# A helical minibinder against a DUF86 protein

The starting design was a 79-residue minibinder with two helices, and it had no well-defined position on its target, a DUF86 domain-containing protein from Methanocorpusculaceae. All structures and outcomes here were predicted, not measured.

Target: MSPRKDIQVYLLDILTQIEVIESELPAISREEFMKRALYQNAMIRSIEVIGEAAKNIPDTYKAEHPEIMWKQMAGTRDKLIHGYAAIDLVQIWNILQYDIPSLKIDIQKLMSG

Starting design: SMSPEEARARLGEVNRLIAEARARIRELKAAIHEVIRALKASDSEETEARFESLKEQLIATLIALARLRRERRYLESRL

The two are predicted to dock like this:
Amino acid sequence: MSPRKDIQVYLLDILTQIEVIESELPAISREEFMKRALYQNAMIRSIEVIGEAAKNIPDTYKAEHPEIMWKQMAGTRDKLIHGYAAIDLVQIWNILQYDIPSLKIDIQKLMSG
Amino acid sequence: SMSPEEARARLGEVNRLIAEARARIRELKAAIHEVIRALKASDSEETEARFESLKEQLIATLIALARLRRERRYLESRL
């Protein structure tokens, strides 16, 4: 069953930001990411948008799809909003490398119905 | 096999197509947000069909962008 239109828009926002990450990340080494605020800020912004979209998706829908890390996405966004001092760049790098590819697959399945 | 000069020329074209796809994604997202506002005001079959069309176009554009990004990576590996 297709989700409501507002949920579909949030899922599309997530996919769009994943494409931004995937278009930029392969050109960035881990060393460069840890050293350059430009790369950090670009990737963090995309993760913030992903987390914001995840927060806007209803809990009832999230309960139907427990394979997706909804709480992790929203929690990461909340840490980022409360300031850079709380940001663990190693954690952000690991999200980009390991969690984003898995999330892409899961969201694509939801959109293809 | 492709010469370095041919690879540079194709890479330039691929970068142009990537920029076009990203611009198209921005346009499609704006159109989708407009249609969602229209659906909140009025629930017509025409507006529903427009939403589904825009969604399909956005997904297709994202797929095309992914293919272009893979080709760019290939071309860059040749240079």
């Amino acid at each position: 069953m297709s989700p409501r239109k507002d949920i579909q828009v949030y899922l599309l926002d997530i996919l769009t930001q994943i494409e931004v990450i995937e278009s930029e990340l392969p050109a960035i080494s881990r060393e460069e990411f840890m050293k350059r605020a430009l790369y950090q800020n670009a990737m963090i912004r995309s993760i913030e948008v992903i987390g914001e979209a995840a927060k806007n998706i209803p809990d009832t829908y999230k309960a139907e799809h427990p394979e997706i890390m909804w709480k992790q996405m929203a929690g990461t966004r909340d840490k980022l909003i409360h300031g850079y001092a709380a940001i663990d760049l190693v954690q952000i790098w690991n999200i980009l490398q390991y969690d984003i590819p898995s999330l892409k697959i899961d969201i694509q399945k939801l959109m293809s119905g | 096999s492709m010469s370095p000069e041919e690879a540079r020329a194709r890479l330039g074209e691929v970068n142009r197509l990537i920029a076009e796809a990203r611009a198209r994604i921005r346009e499609l997202k704006a159109a989708i947000h407009e249609v969602i506002r229209a659906l909140k005001a009025s629930d017509s079959e025409e507006t529903e069909a427009r939403f589904e069309s825009l969604k399909e176009q956005l997904i297709a554009t994202l797929i095309a962008l992914a293919r272009l990004r893979r080709e760019r990576r290939y071309l860059e590996s040749r240079l």

Each variant was made from the best design so far, called the template, and compared with it. Mutated positions always belong to the binder.

## E to R at position 52

This charge reversal in the second helix was computed to be unfavorable. Neither design docked convincingly, so no contact explained the difference.

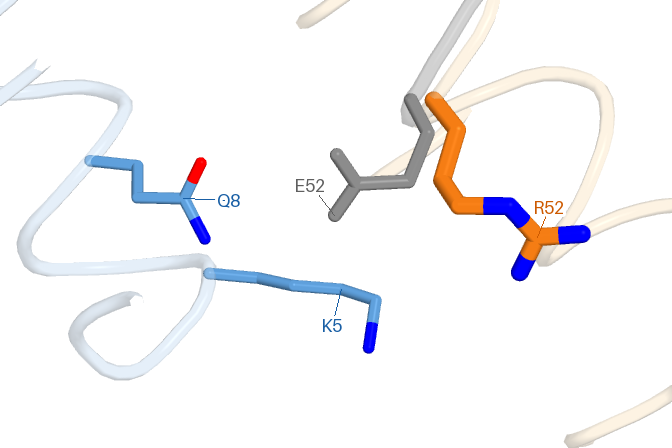
Position 52, E to R, with K5 and Q8; close-ups show old side chains in gray, new ones in orange and target residues in blue. Only one of the repeated predictions is pictured each time, with dashes for its possible hydrogen bonds; the text follows the consensus of the predictions, so the two can differ.

## L to K at position 62

Lysine in the second helix was computed to be unfavorable. It put a charge in place of a hydrophobic side chain, and the binder's placement remained uncertain.

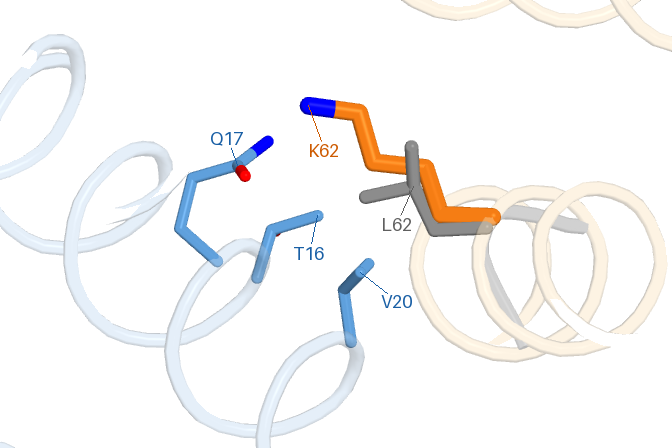
Position 62, L to K, with target T16, Q17 and V20, the old binder overlaid on the new pose.

## K to I at position 29 and L to I at position 62

These mutations, one in each helix, were together computed to be unfavorable. No reliable pose emerged, and their effects could not be separated.

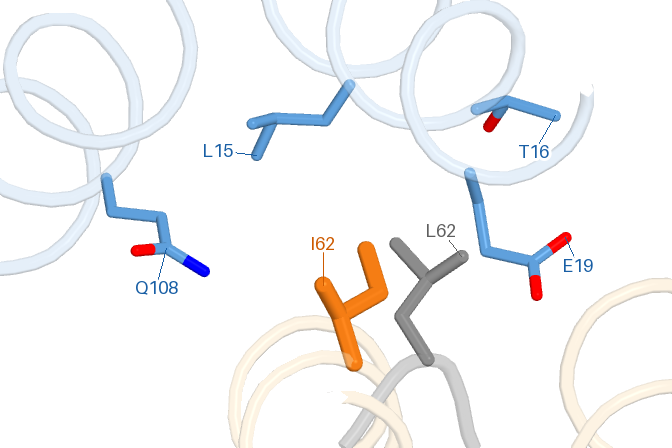
Position 62, L to I, with target L15, T16, E19 and Q108.

## R to D at position 72

Reversing this charge late in the second helix was computed to be roughly neutral. The binder still lacked a settled position, and the template kept arginine.

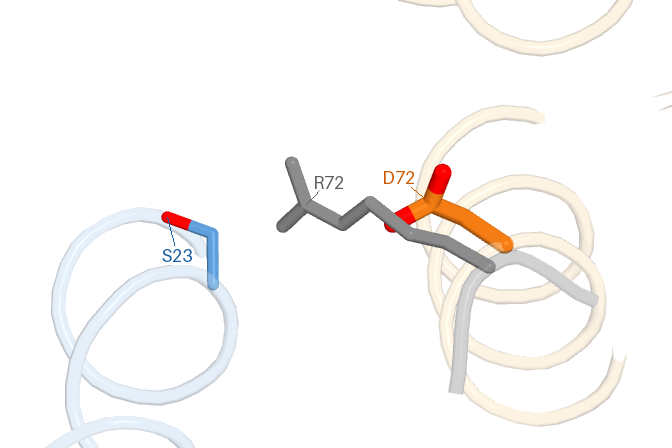
Position 72, R to D, with target S23.

## I to Y at position 32

The variant with tyrosine in the first helix was computed to be unfavorable. Its docking was too uncertain to show why.

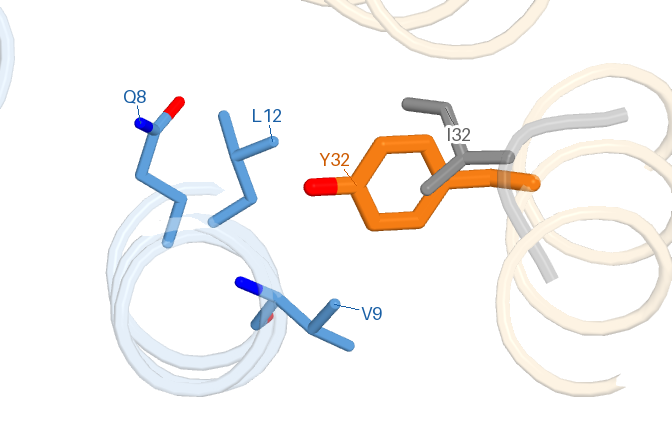
Position 32, I to Y, with target Q8, V9 and L12.

## F to V at position 51

Exchanging this second-helix ring for a small branched side chain was computed to be unfavorable. Neither design offered dependable contacts to interpret.

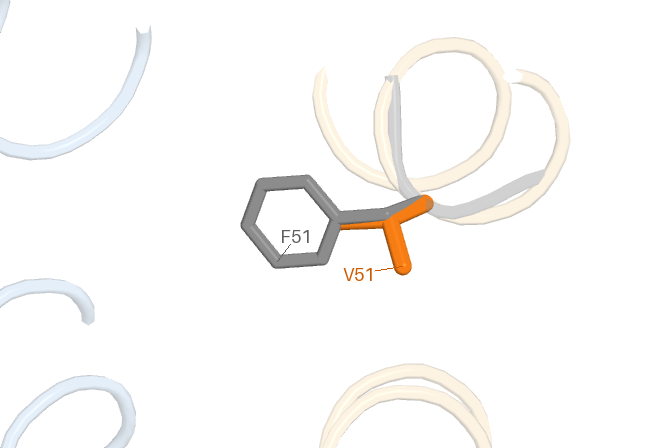
Position 51, F to V, the old binder overlaid on the new pose, with no target residue close enough to draw.

## E to D at position 48

Shortening this second-helix acid was computed to be favorable. The binder now had a defined pose, in which D48 formed a salt bridge with target K5. Aspartate carries the same charge on a less flexible side chain, which may have helped fix the pairing. This variant became the template.

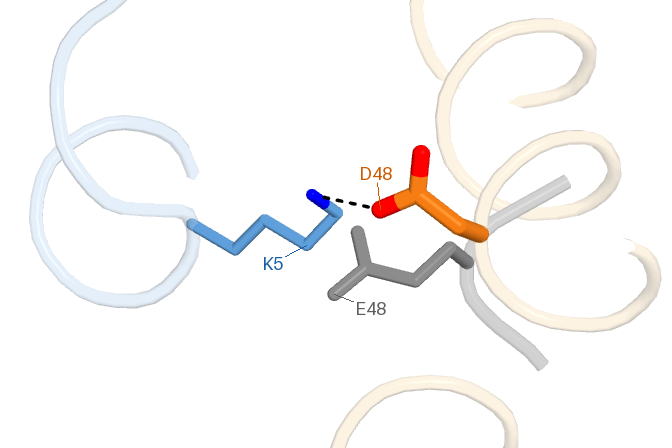
Position 48, E to D, with target K5.

## L to I at position 58

This swap of isomers in the second helix was computed to be strongly favorable. Both side chains rested against target L12, but new contacts appeared elsewhere: binder H33 met target V9, and binder L62 met target T16. Isoleucine branches closer to the backbone, and that shape perhaps seated both helices better. The mutation was carried forward.

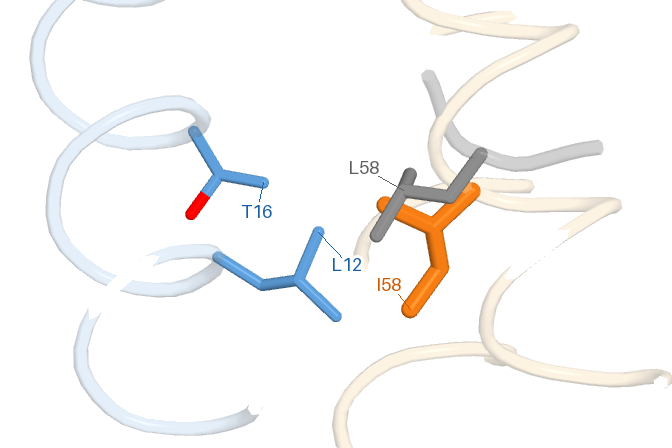
Position 58, L to I, with target L12 and T16.

## F to L at position 51 and E to S at position 71

This second-helix pair was computed to be strongly unfavorable. Binder F51 had lain against target K5, Q8 and V9, whereas E71 had no consistent partner. The variant lost its defined pose. Removal of the ring was the likelier cause, though it was not tested alone.

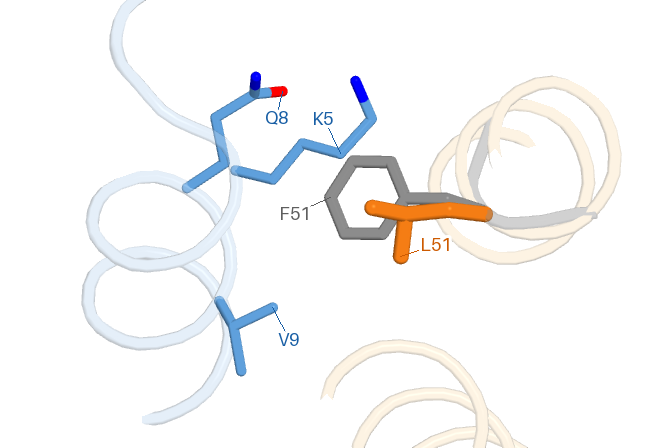
Position 51, F to L, with target K5, Q8 and V9, the variant overlaid on the earlier pose.

## L to F at position 62

A larger hydrophobic residue here was computed to be unfavorable. Leucine had fitted against target L15, T16 and E19; phenylalanine kept L15 and E19 but missed T16. In the first helix, I32 traded target V9 for L12, H33 left V9, and I36 traded K5 for M1. A new hydrogen bond from binder R22 to target S23 evidently did not compensate. As the earlier replacements also suggested, leucine's particular shape seemed to matter.

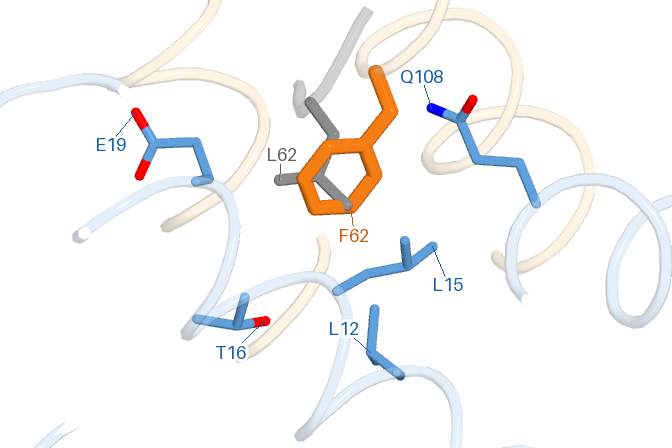
Position 62, L to F, with target L12, L15, T16, E19 and Q108.

## I to Y at position 32 and I to R at position 36

Together, these first-helix mutations were computed to be strongly unfavorable. Both isoleucines had touched target V9, and I36 also reached K5. Y32 instead lay against L12 and hydrogen-bonded to D13 and the V9 backbone, while R36 kept V9 and formed a salt bridge with D13.

The pose shifted, bringing binder I25 to target E19 and binder L39 to target M1. However, binder K29 lost its salt bridge with D13, H33 left V9, and L62 left T16. The new polar bonds apparently came at the expense of the overall fit.

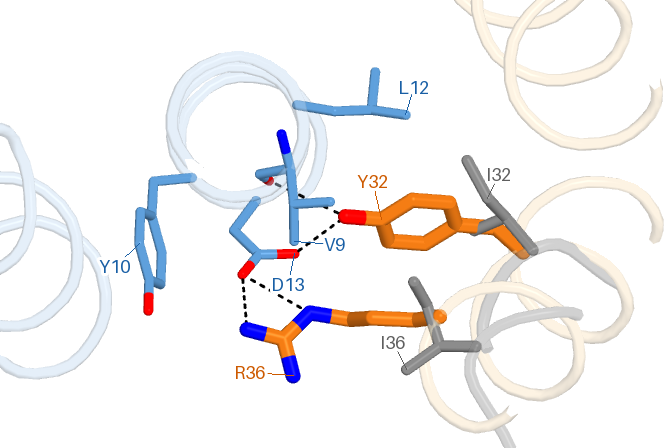
Positions 32, I to Y, and 36, I to R, with target V9, Y10, L12 and D13, the old binder overlaid on the new pose.

## K to I at position 55

Isoleucine at this second-helix position was computed to be strongly unfavorable. Lysine had hydrogen-bonded to target Q8 while lying against L12, a dual role suited to its polar tip and long hydrocarbon stem. I55 did neither and, along with binder I59, touched target M111. Binder I32 and H33 lost V9, and I36 lost K5, suggesting that lysine had helped align the interface.

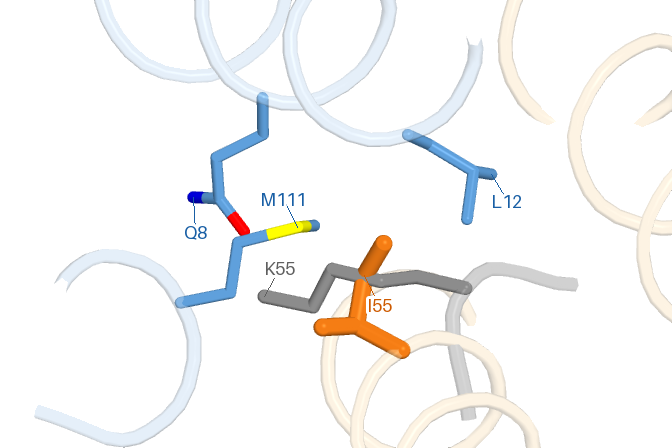
Position 55, K to I, with target Q8, L12 and M111.

## F to Q at position 51

The glutamine variant was computed to be strongly unfavorable. Without phenylalanine against target K5, Q8 and V9, the binder could no longer be placed reliably. Together with the valine and leucine variants, this pointed to a need for a broad nonpolar ring.

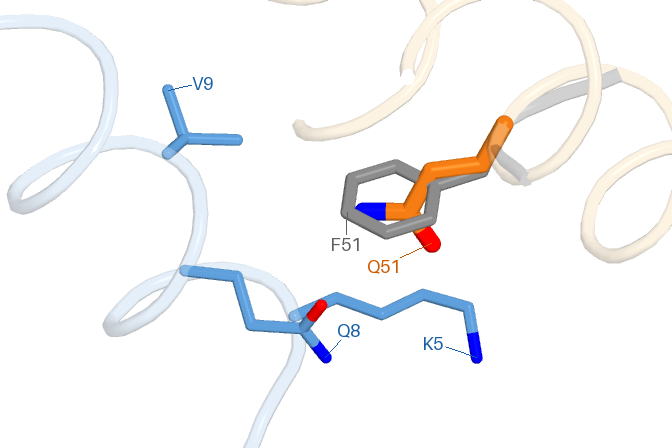
Position 51, F to Q, with target K5, Q8 and V9, the variant overlaid on the earlier pose.

## K to S at position 29 and R to S at position 69

Introducing a serine into each helix was computed to be favorable. Binder K29 had formed a salt bridge with target D13 and both touched and hydrogen-bonded to T16. Binder R69 had formed salt bridges with target E19 and E22, hydrogen-bonded to S23 and leaned on E22 and S23, but lay near the like charge of K104.

S29 only grazed D13, and S69 only brushed E22 and S23, while binder L65 gained contact with S23. Relief of repulsion or crowding may have outweighed the lost bonds, but neither mutation could be credited alone. Both entered the template.

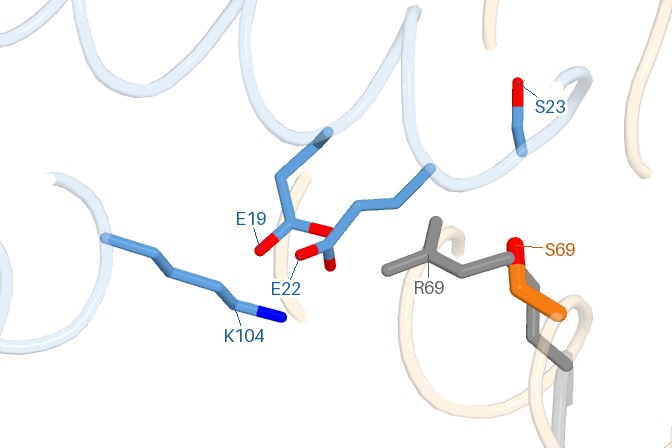
Position 69, R to S, with target E19, E22, S23 and K104.

## H to Y at position 33 and K to I at position 55

This combination, spanning both helices, was computed to be strongly unfavorable. Binder H33 had touched target V9 and hydrogen-bonded to D13, while K55 had engaged Q8 and L12. The variant had no dependable pose. Isoleucine at 55 had already been costly alone, so tyrosine's share remained unclear.

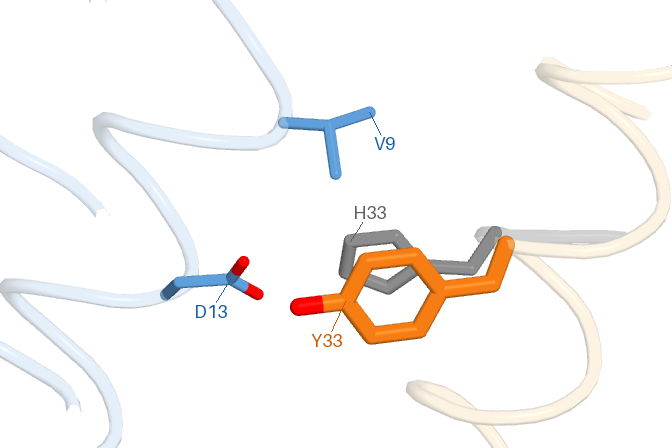
Position 33, H to Y, with target V9 and D13, the variant overlaid on the earlier pose.

## R to E at position 22

This first-helix charge reversal was computed to be about neutral. Arginine had lain against target E24 in a salt bridge; glutamate put like charges together, and binder L65 lost target S23. These changes did not explain the even outcome. The template kept arginine.

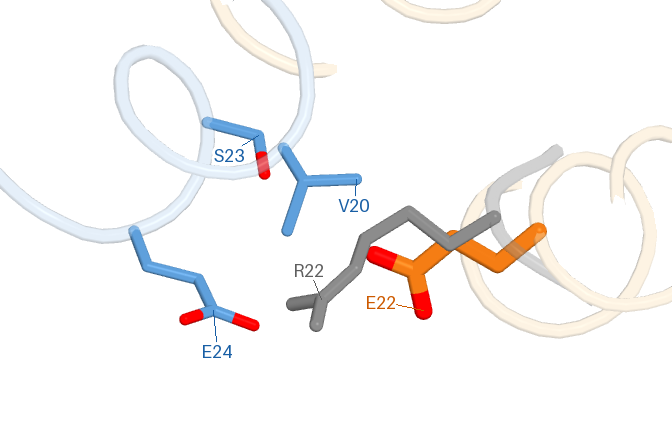
Position 22, R to E, with target V20, S23 and E24.

## The resulting design

The best design carried E to D at position 48, L to I at position 58, K to S at position 29 and R to S at position 69. It was computed to be far more favorable than the start, with a confidently modelled interface.

Final design: SMSPEEARARLGEVNRLIAEARARIRELSAAIHEVIRALKASDSEETDARFESLKEQIIATLIALARLSRERRYLESRL

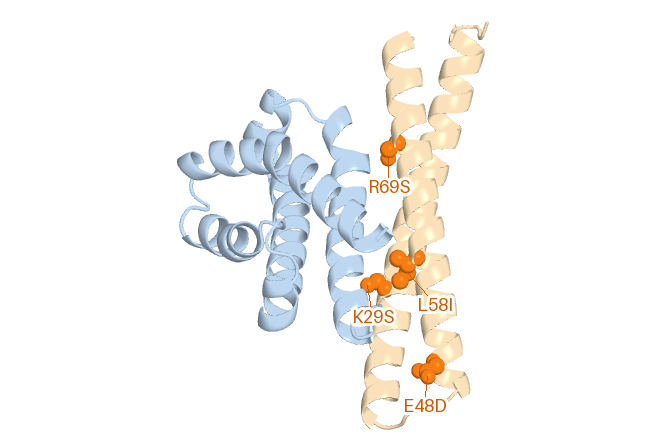
The final complex, with the target pale blue, the binder pale orange and side chains differing from the start as orange spheres.

## What this target wants

The predictions favored two helices covering the target's helical surface from K5 to A27. At one end, they favored aspartate at binder position 48 facing K5, phenylalanine at 51 over K5, Q8 and V9, and compact hydrophobic residues at 32 and 36 against V9. In the middle, lysine at 55 suited Q8 and L12, and leucine at 62 suited L15, T16 and E19. Isoleucine was preferred at 58, although it was not among the final direct contacts.

Binder H33 bonded to D13, and I25 and L39 added packing on T16 and K5. At the far end, binder L65 covered E19 and S23, R72 bonded to the S23 backbone, and R73 touched P26.

The predictions disfavored losing the ring at 51, isoleucine at 55, and bulk or charge at 62 or the 32 and 36 pair. They gave little reason to maximize salt bridges: the one at 22 was dispensable, and serines at 29 and 69 together did better than the charged residues they replaced.